# Replacements in a minibinder against a clostridial uracil-DNA glycosylase-like protein

The target was a uracil-DNA glycosylase-like domain-containing protein from Clostridia, and the sequence used may represent a single domain of it. Its binding site combined loops, including a stretch rich in small polar residues, with helices bearing charged and aromatic side chains.

Target sequence: MDEYKSRKYAELVERVKQKYRNHPVCTDKLELGWCDLLPGEDLCQEINLWTYWQGWGYAKHTPHIKYMLIGQDFGPPEKEEAKGTIANVREMNKGNDVMFHKHVDLSAKDSQTDFNLIKYFSLIGKPDIHKNRYSGLFFCNCNLGYRKGNYSGNMTRRVLENDSQEMKELVDILQPENIICLGLDTSVVMIRTLMDAKFSCNNFSELIGDGSPYQYGDTYIYPVAHPGYWGTRNRGSSNVEKDWMRIRK

Starting binder, 67 residues: MINITKELIKTLDSEQKYELAKEVVEESGEYGGEDINFDIRYFKRNKSSKRLQEIADFLEEILKDDS

Co-folded model of the target and the binder:
Amino acid sequence: MDEYKSRKYAELVERVKQKYRNHPVCTDKLELGWCDLLPGEDLCQEINLWTYWQGWGYAKHTPHIKYMLIGQDFGPPEKEEAKGTIANVREMNKGNDVMFHKHVDLSAKDSQTDFNLIKYFSLIGKPDIHKNRYSGLFFCNCNLGYRKGNYSGNMTRRVLENDSQEMKELVDILQPENIICLGLDTSVVMIRTLMDAKFSCNNFSELIGDGSPYQYGDTYIYPVAHPGYWGTRNRGSSNVEKDWMRIRK
Amino acid sequence: MINITKELIKTLDSEQKYELAKEVVEESGEYGGEDINFDIRYFKRNKSSKRLQEIADFLEEILKDDS
């Protein structure tokens, strides 16, 4: 375990917490801030920077991250269904791997996203990625804020870029071999963040092109369709599988 | 629905038009995917819905110079 990287990660987590407490994002259609529903306040940040699949706790036991998976944002935890997820994240932070496996297996029964992610990692030789905390996975979101109220949608590229500096720092701390970006907007924002601030693309098929990865130093960046129902439908199932199969194993 | 004139649309760059189109889809209560051109075709296939046809037509007008 790299004590320097652990300290840099903890400092980054605290900085994001203070950022969203002091400067929440408020528009007429979107509110992002720190989670007020959860005493102990760090949980919202942990959900955003460390998903209920795997995160920094995993990196304690592995010298590097092979896959950094980046989604768009965490949904609103004020909803009743999110309370179970928060409880599971608390147990995973305590090192309860049995609860982690059980939660992900149950989520895949009801979540097209989780079902497809398990399937796609199996295609690239990682059929147990959701059951092995040492699998080399770090799963986080591009937006590090927590949605409040009943707002849905309106996560524009400008709002996602609010966290670009922090996401670049996170990538530099983790030094992943591969970044997998879930969806068009997340992909464009991460390419801007890491490679080219002027990068623009508004069409997912053009973004992927011939399937060649984007690159940040030694890190490859792979845009893929969001694994939910509509992302998969827009790209087409066989094309999604081909896109995943190109990822450096 | 967003009240945007055709003249205002002409002042937008490619990404601004893309973001406006996303907002139109979200305001309509319909979920779009990663490709708004696919969403337009998908909405047009529902020929019994005047509402979806109007949304698709407006999206086409927004994206006219970016397609």

All structures and binding outcomes here were predicted by computer, not measured.

In the starting model, the binder's second helix lay along target R157, L184, D185 and N202, while the following loop and third helix met target W230, R233 and N234. A script chose the replacements, all in the binder. Each variant was compared with the parent, meaning the best design up to that point.

## Variant 1

Introducing E15->M, Y18->F and F38->I was predicted to lower binding sharply. In the parent, binder E15 formed salt bridges with target R157 and R192, Y18 hydrogen-bonded to target D185, and F38 rested against target R233 and N234. The variant had no reliable bound structure. Methionine lacks the charge and phenylalanine the hydroxyl needed for those polar contacts, so either loss could have contributed.

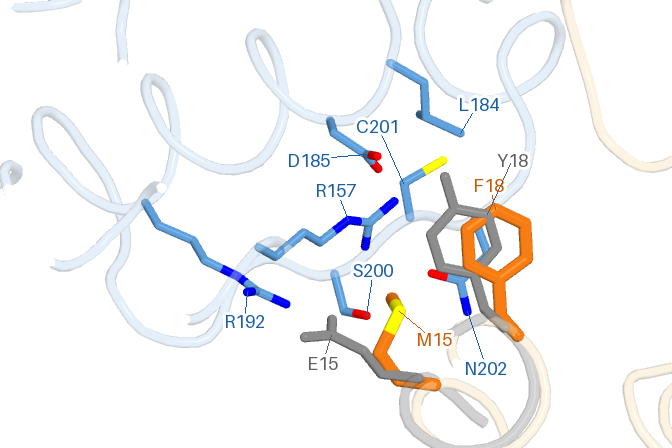
Y18->F and E15->M overlaid on the parent's pose near target R157, D185 and R192, with old side chains gray, new ones orange and target residues blue. In every panel, a dashed line is a polar contact in that particular model; only those that persist from model to model count as bonds in the text.

## Variant 2

In the prediction, G32->Y with E34->D made binding about the same. In the binder's loop, Y32 packed against target W230, which glycine had only grazed. The shorter D34 hydrogen-bonded to the backbone of target H226 but gave up the glutamate's contacts with target G183, L184, F204 and N234. Gains and losses may have cancelled, and the parent was retained.

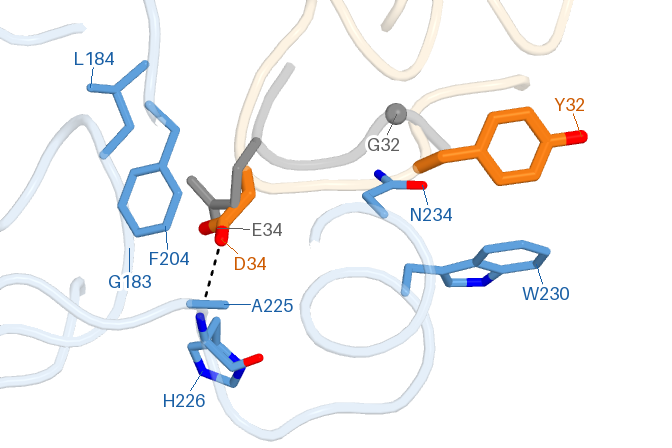
E34->D and G32->Y near target L184, H226 and W230.

## Variant 3

For this binder, E23->K, G33->S and E34->S greatly hindered predicted binding, and the complex could not be modelled with confidence. Binder E23 had paired with target K29, the G33 backbone had bonded to target N234, and E34 to the backbone of target L184. Serine offers neither glycine's backbone freedom nor glutamate's reach, so the loop may have lost its fit.

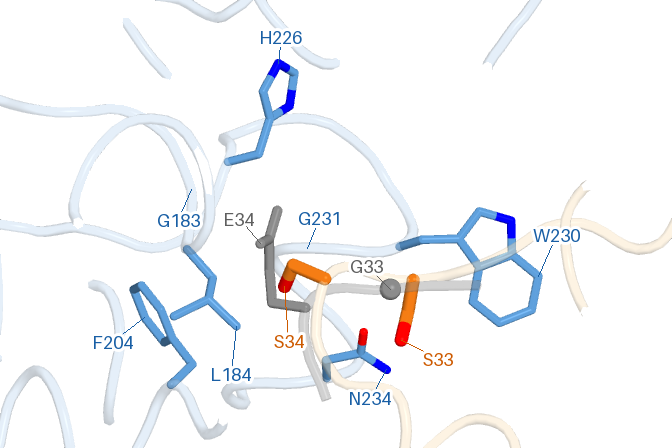
E34->S and G33->S overlaid on the parent's pose near target G183, L184 and N234.

## Variant 4

For predicted binding to the target, G32->Y with D66->S was roughly neutral. This time binder Y32 only brushed target D185, and S66 lost the aspartate's marginal contact with target N202. Elsewhere, binder E26 no longer packed against target G153, and E34 lost its backbone bond to target N234. Neither replacement was kept.

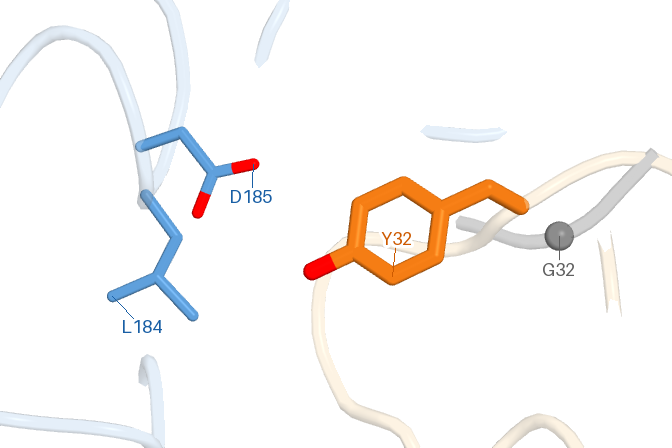
G32->Y beside target L184 and D185.

## Variant 5

Applied to the parent, G32->Y, N37->S and F38->A favored binding in the model, and this variant became the new parent. Binder A38 still packed against target N234 but no longer against R233. Binder D39 gained a hydrogen bond to N234, while E34 lost its own. Y32 lay lightly against target L184 and D185, and S37 lost a faint contact with target N203. Removing the ring at position 38 may have let D39 approach, although no replacement was tested alone.

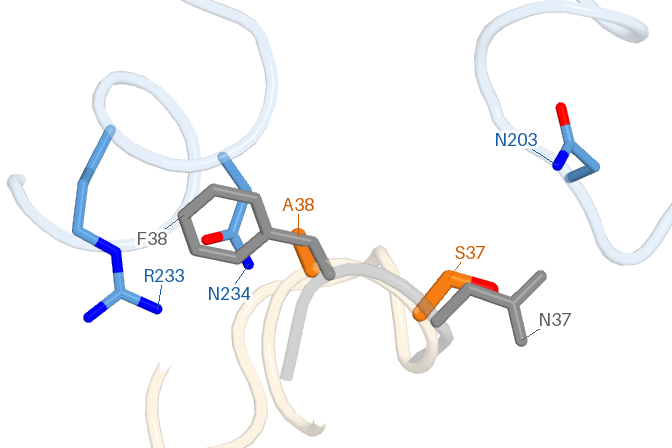
F38->A and N37->S near target N203, R233 and N234.

## Variant 6

Where E15->N, Y18->K and G33->Y were made, predicted affinity fell steeply and no dependable pose emerged. Asparagine could not reproduce the salt bridges from binder E15 to target R157 and R192. Lysine removed the ring that had covered target L184 and put a positive charge near R157. A tyrosine at position 33 may also have crowded the loop's backbone bond to target N234.

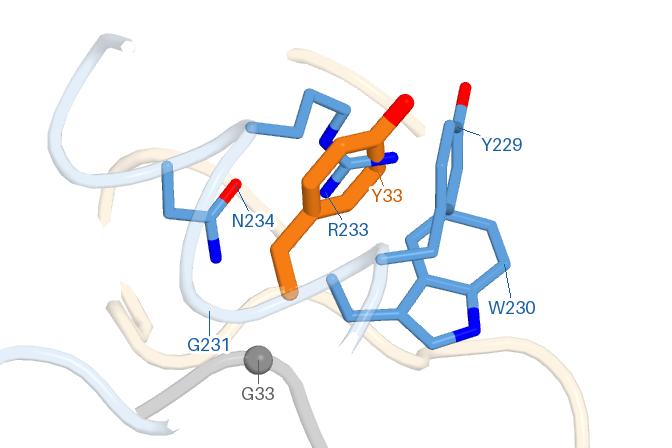
G33->Y overlaid on the parent's pose near target W230, R233 and N234.

## Variant 7

Introducing E27->D, Y32->K and G33->E was expected to lower binding greatly, and the binder's placement became uncertain. Binder E27 had formed a salt bridge with target K29, which a shorter acid might struggle to reach, whereas Y32 had made only light contact. Like variants 3 and 6, this one added a side chain at G33, suggesting that the loop needed glycine beside target N234.

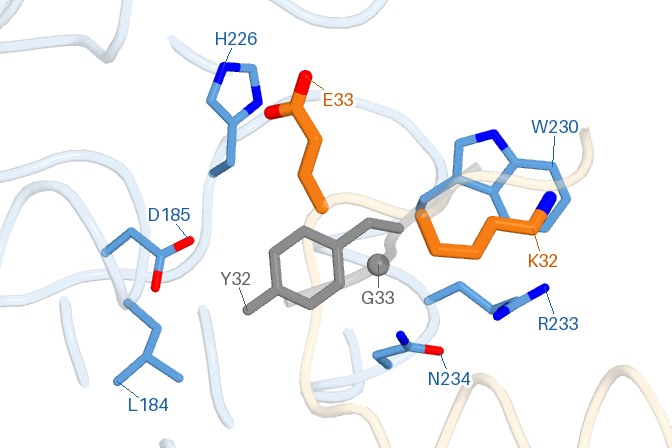
G33->E and Y32->K overlaid on the parent's pose near target L184, D185 and N234.

## Variant 8

On this prediction, E15->Y, D35->E and Y42->N made binding much weaker, with no trustworthy bound arrangement. Tyrosine left target R157 and R192 without their acidic partner, and asparagine removed the binder ring that had packed against target W230 and R233. Binder D35 had only skimmed target N234, so the other replacements seemed likelier causes.

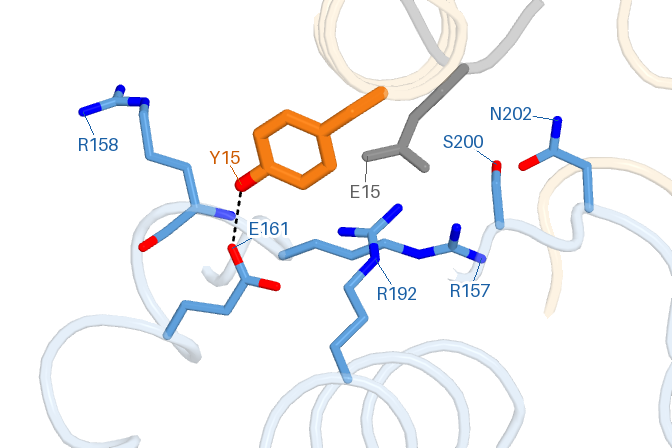
E15->Y near target R157, R192 and S200.

## Variant 9

For this binder, E19->R, Y31->H and Y32->H strongly hindered modelled binding and left the pose unresolved. Binder E19 had packed against target T156 and hydrogen-bonded to the backbone of R157, where an arginine might be repelled by the neighboring positive charge. Histidine also offered less surface than binder Y31 for packing against target W230. The contacts of Y32 had been minor.

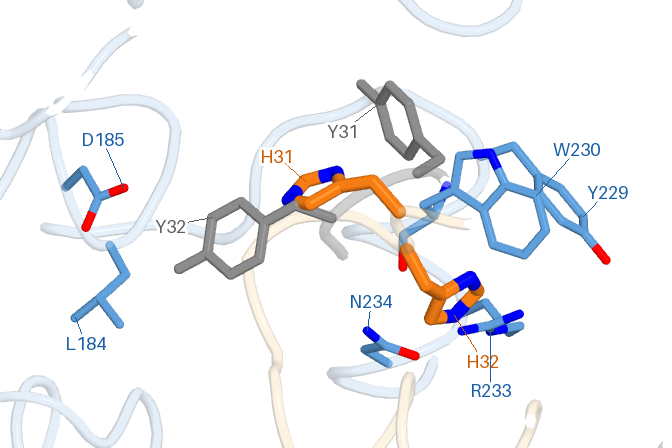
Y31->H and Y32->H overlaid on the parent's pose near target L184, D185 and W230.

## Variant 10

For binding to the target, E15->A, Y18->T and Y32->D were predicted to be highly detrimental, and no convincing complex formed in the model. Alanine removed the charge facing target R157 and R192, and threonine was probably too short to span target L184, D185 and N202 as binder Y18 had. The aspartate also brought a like charge toward target D185.

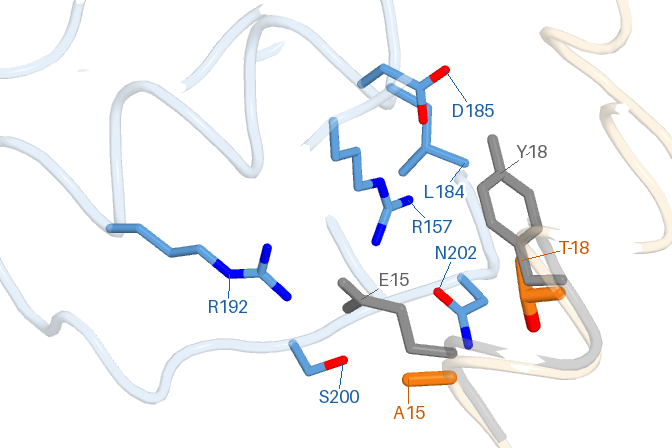
Y18->T and E15->A overlaid on the parent's pose near target R157, D185 and R192.

## Variant 11

Applied to the parent, E34->D and Y42->W favored predicted binding, and both were carried forward. Binder D34 kept the glutamate's packing against target G183 and its bond to the L184 backbone, and added a bond to the backbone of target H226. A short carboxylate may suit these backbone groups. Binder W42 packed against target R233, as a broad ring can against arginine, but lost the tyrosine's contact with W230. Since E34->D had brought no net gain in variant 2, the benefit may have depended on W42 or the altered parent.

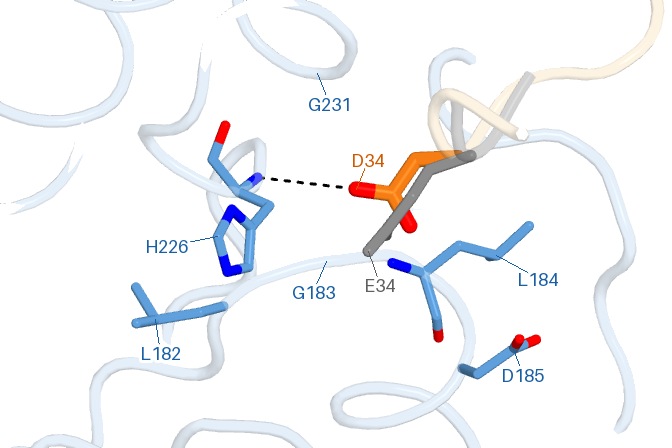
E34->D near target G183, L184 and H226.

## Variant 12

Where E26->K, D34->E and W42->Q were made, computed affinity dropped a long way, although a bound pose persisted. Binder E34 packed against target H226 but lost the aspartate's bonds to the target backbone. Q42 scarcely reached target R233, and binder D39 lost its links to R233 and N234. These losses apparently outweighed new contacts from binder K26 to target S152 and N154, and added packing of E15 against target R157.

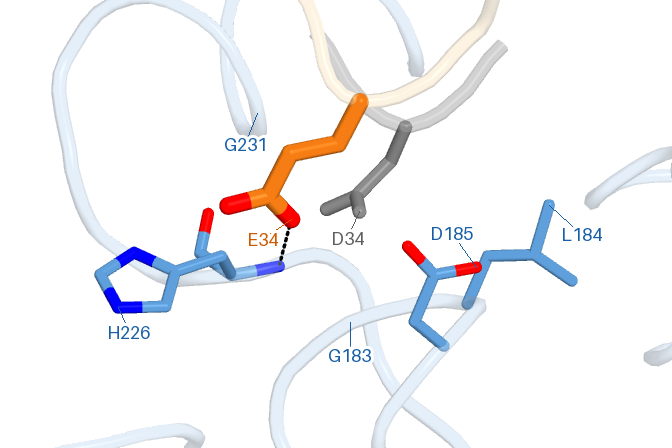
D34->E near target G183, L184 and H226.

## Variant 13

Introducing K22->E, Y31->L and D39->V was predicted to lower binding severely, leaving no credible pose. Binder K22 had formed a salt bridge with target D185 and a hydrogen bond to the M155 backbone, so reversing its charge probably introduced repulsion. Leucine removed the aromatic contact with target W230, and valine could not replace the polar bonds from binder D39 to target R233 and N234.

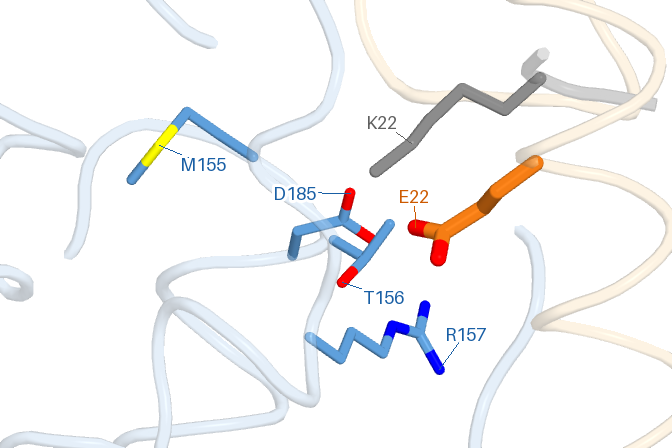
K22->E near target M155, R157 and D185.

## Variant 14

According to the prediction, E15->L, E26->S and D34->E made binding far weaker, and the binder could not be placed reliably. Leucine could not pair with target R157 and R192, while lengthening binder D34 may have disturbed its bonds to the backbone of target L184 and H226, as in variant 12. Binder E26 had only a slight contact with target N154 to lose.

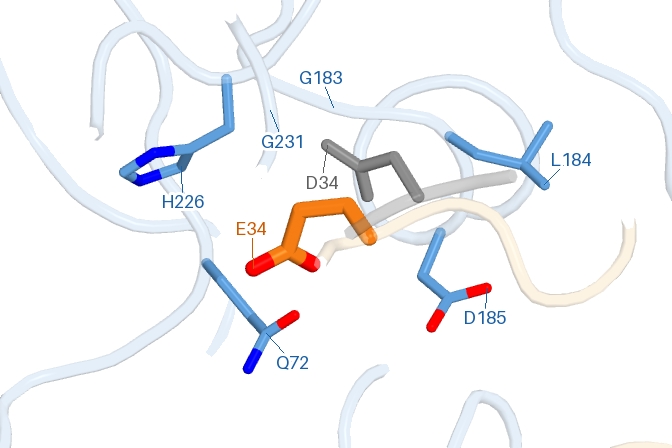
D34->E near target G183, L184, D185 and H226.

## Variant 15

For this binder, E23->K with K44->R was essentially binding-neutral in the model. Binder K23 gave up the glutamate's salt bridge with target K29 and only grazed target D28 and N154. Position 44 made no lasting target contact with either side chain. The bridge to K29 from position 23 thus appeared dispensable, and the parent was unchanged.

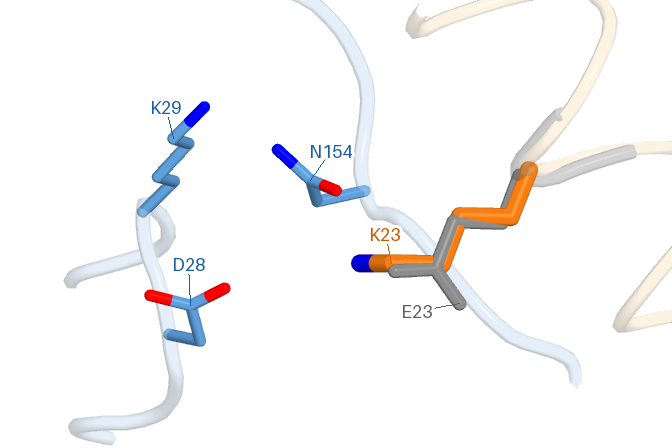
E23->K near target D28, K29 and N154.

## Variant 16

For predicted binding to the target, E23->K, V25->I and E54->L were beneficial, and this variant replaced the parent. Binder K23 now formed a salt bridge with target D28 in place of the glutamate's bridge to K29. Positions 25 and 54 had no persistent target contact before or after. Because E23->K had brought no gain in variant 15, I25 or L54 may have helped by stabilizing the binder's helices, but the contacts did not establish this.

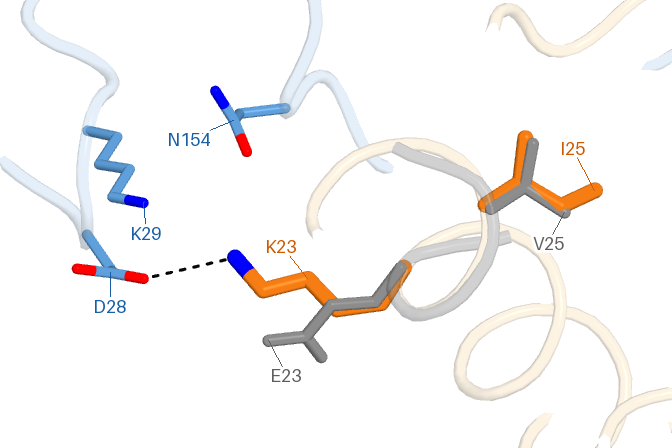
E23->K and V25->I with target D28, K29 and N154.

## Variant 17

Applied to the parent, E19->S, E26->D and Y32->F disfavored modelled binding. Binder S19 lost the glutamate's contacts with target T156 and the R157 backbone, and D26 lost the hydrogen bond to the backbone of target N154. F32 brushed target L184, D185 and W230 just as tyrosine had. The decline therefore probably reflected shorter side chains failing to reach the target backbone.

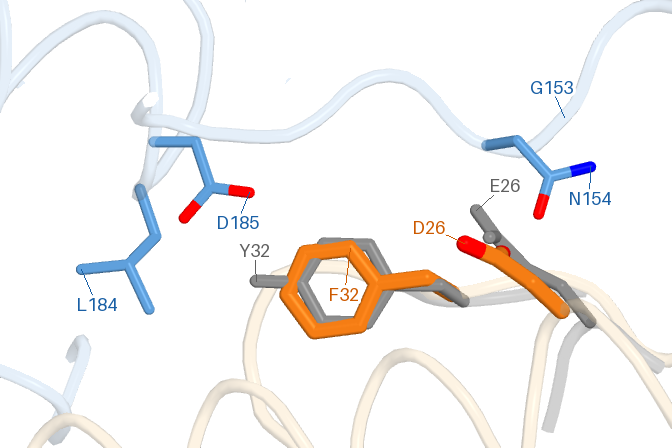
Y32->F and E26->D near target N154, L184 and D185.

## Variant 18

Where E15->W, K22->E and A38->F were made, predicted affinity fell heavily and no reliable complex was obtained. The first two replacements removed the binder's charge pairing with target R157, R192 and D185. Restored F38 may have crowded binder D39 near target N234, but the starting design had accommodated that ring, so the lost charge pairs were the likelier explanation.

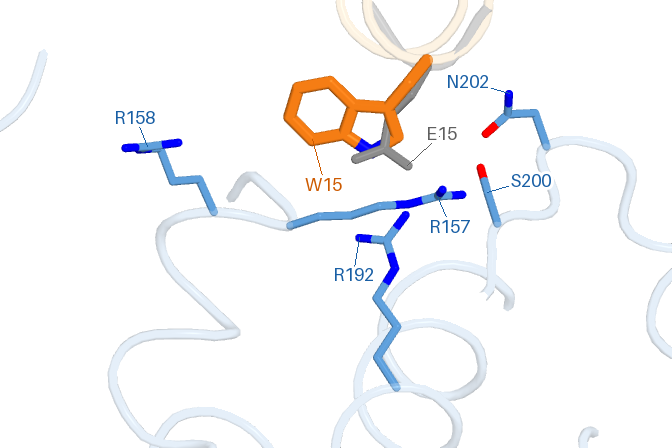
E15->W overlaid on the parent's pose near target R157, R192 and S200.

## Resulting design and target preferences

Variant 16 was the best design overall, with a confidently modelled interface and far better predicted binding than the start. It carried E23->K, V25->I, G32->Y, E34->D, N37->S, F38->A, Y42->W and E54->L.

Final binder: MINITKELIKTLDSEQKYELAKKVIEESGEYYGDDISADIRWFKRNKSSKRLQLIADFLEEILKDDS

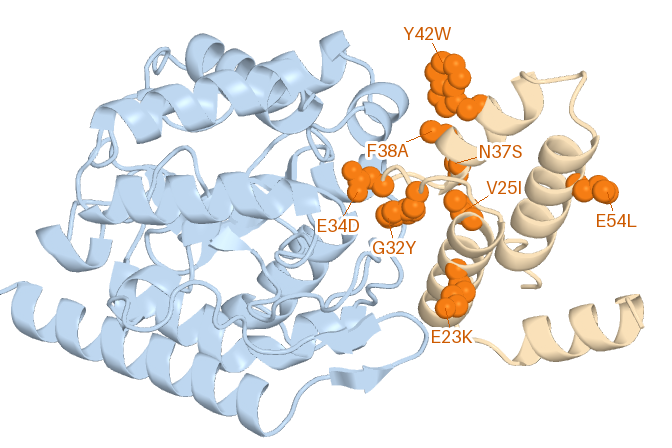
The whole final complex, with the target pale blue, the binder pale orange and side chains that differ from the start as orange spheres.

Along the binder's second helix, the predictions favored complementary charge and long reach: E15 facing target R157 and R192, K22 facing target D185, and glutamates at positions 19 and 26 reaching the target backbone. Y18 supplied a ring against target L184 and a hydroxyl for D185, although it was never replaced without E15. Position 23 accepted either charge, with target D28 and K29 both available.

In the binder's loop and third helix, the predictions favored Y31 against target W230, glycine at position 33, and a short acid at position 34 for the backbone of target L184 and H226. A small residue at position 38, an acid at 39 and a large aromatic at 42 suited target R233 and N234.

The changes to avoid, on these predictions, were removing the charge at binder position 15, reversing it at 22, adding a side chain at 33, shortening the glutamates at 19 and 26 together, and giving up tyrosine at 31 or the ring at 42. Each preference was inferred from replacements made in combination.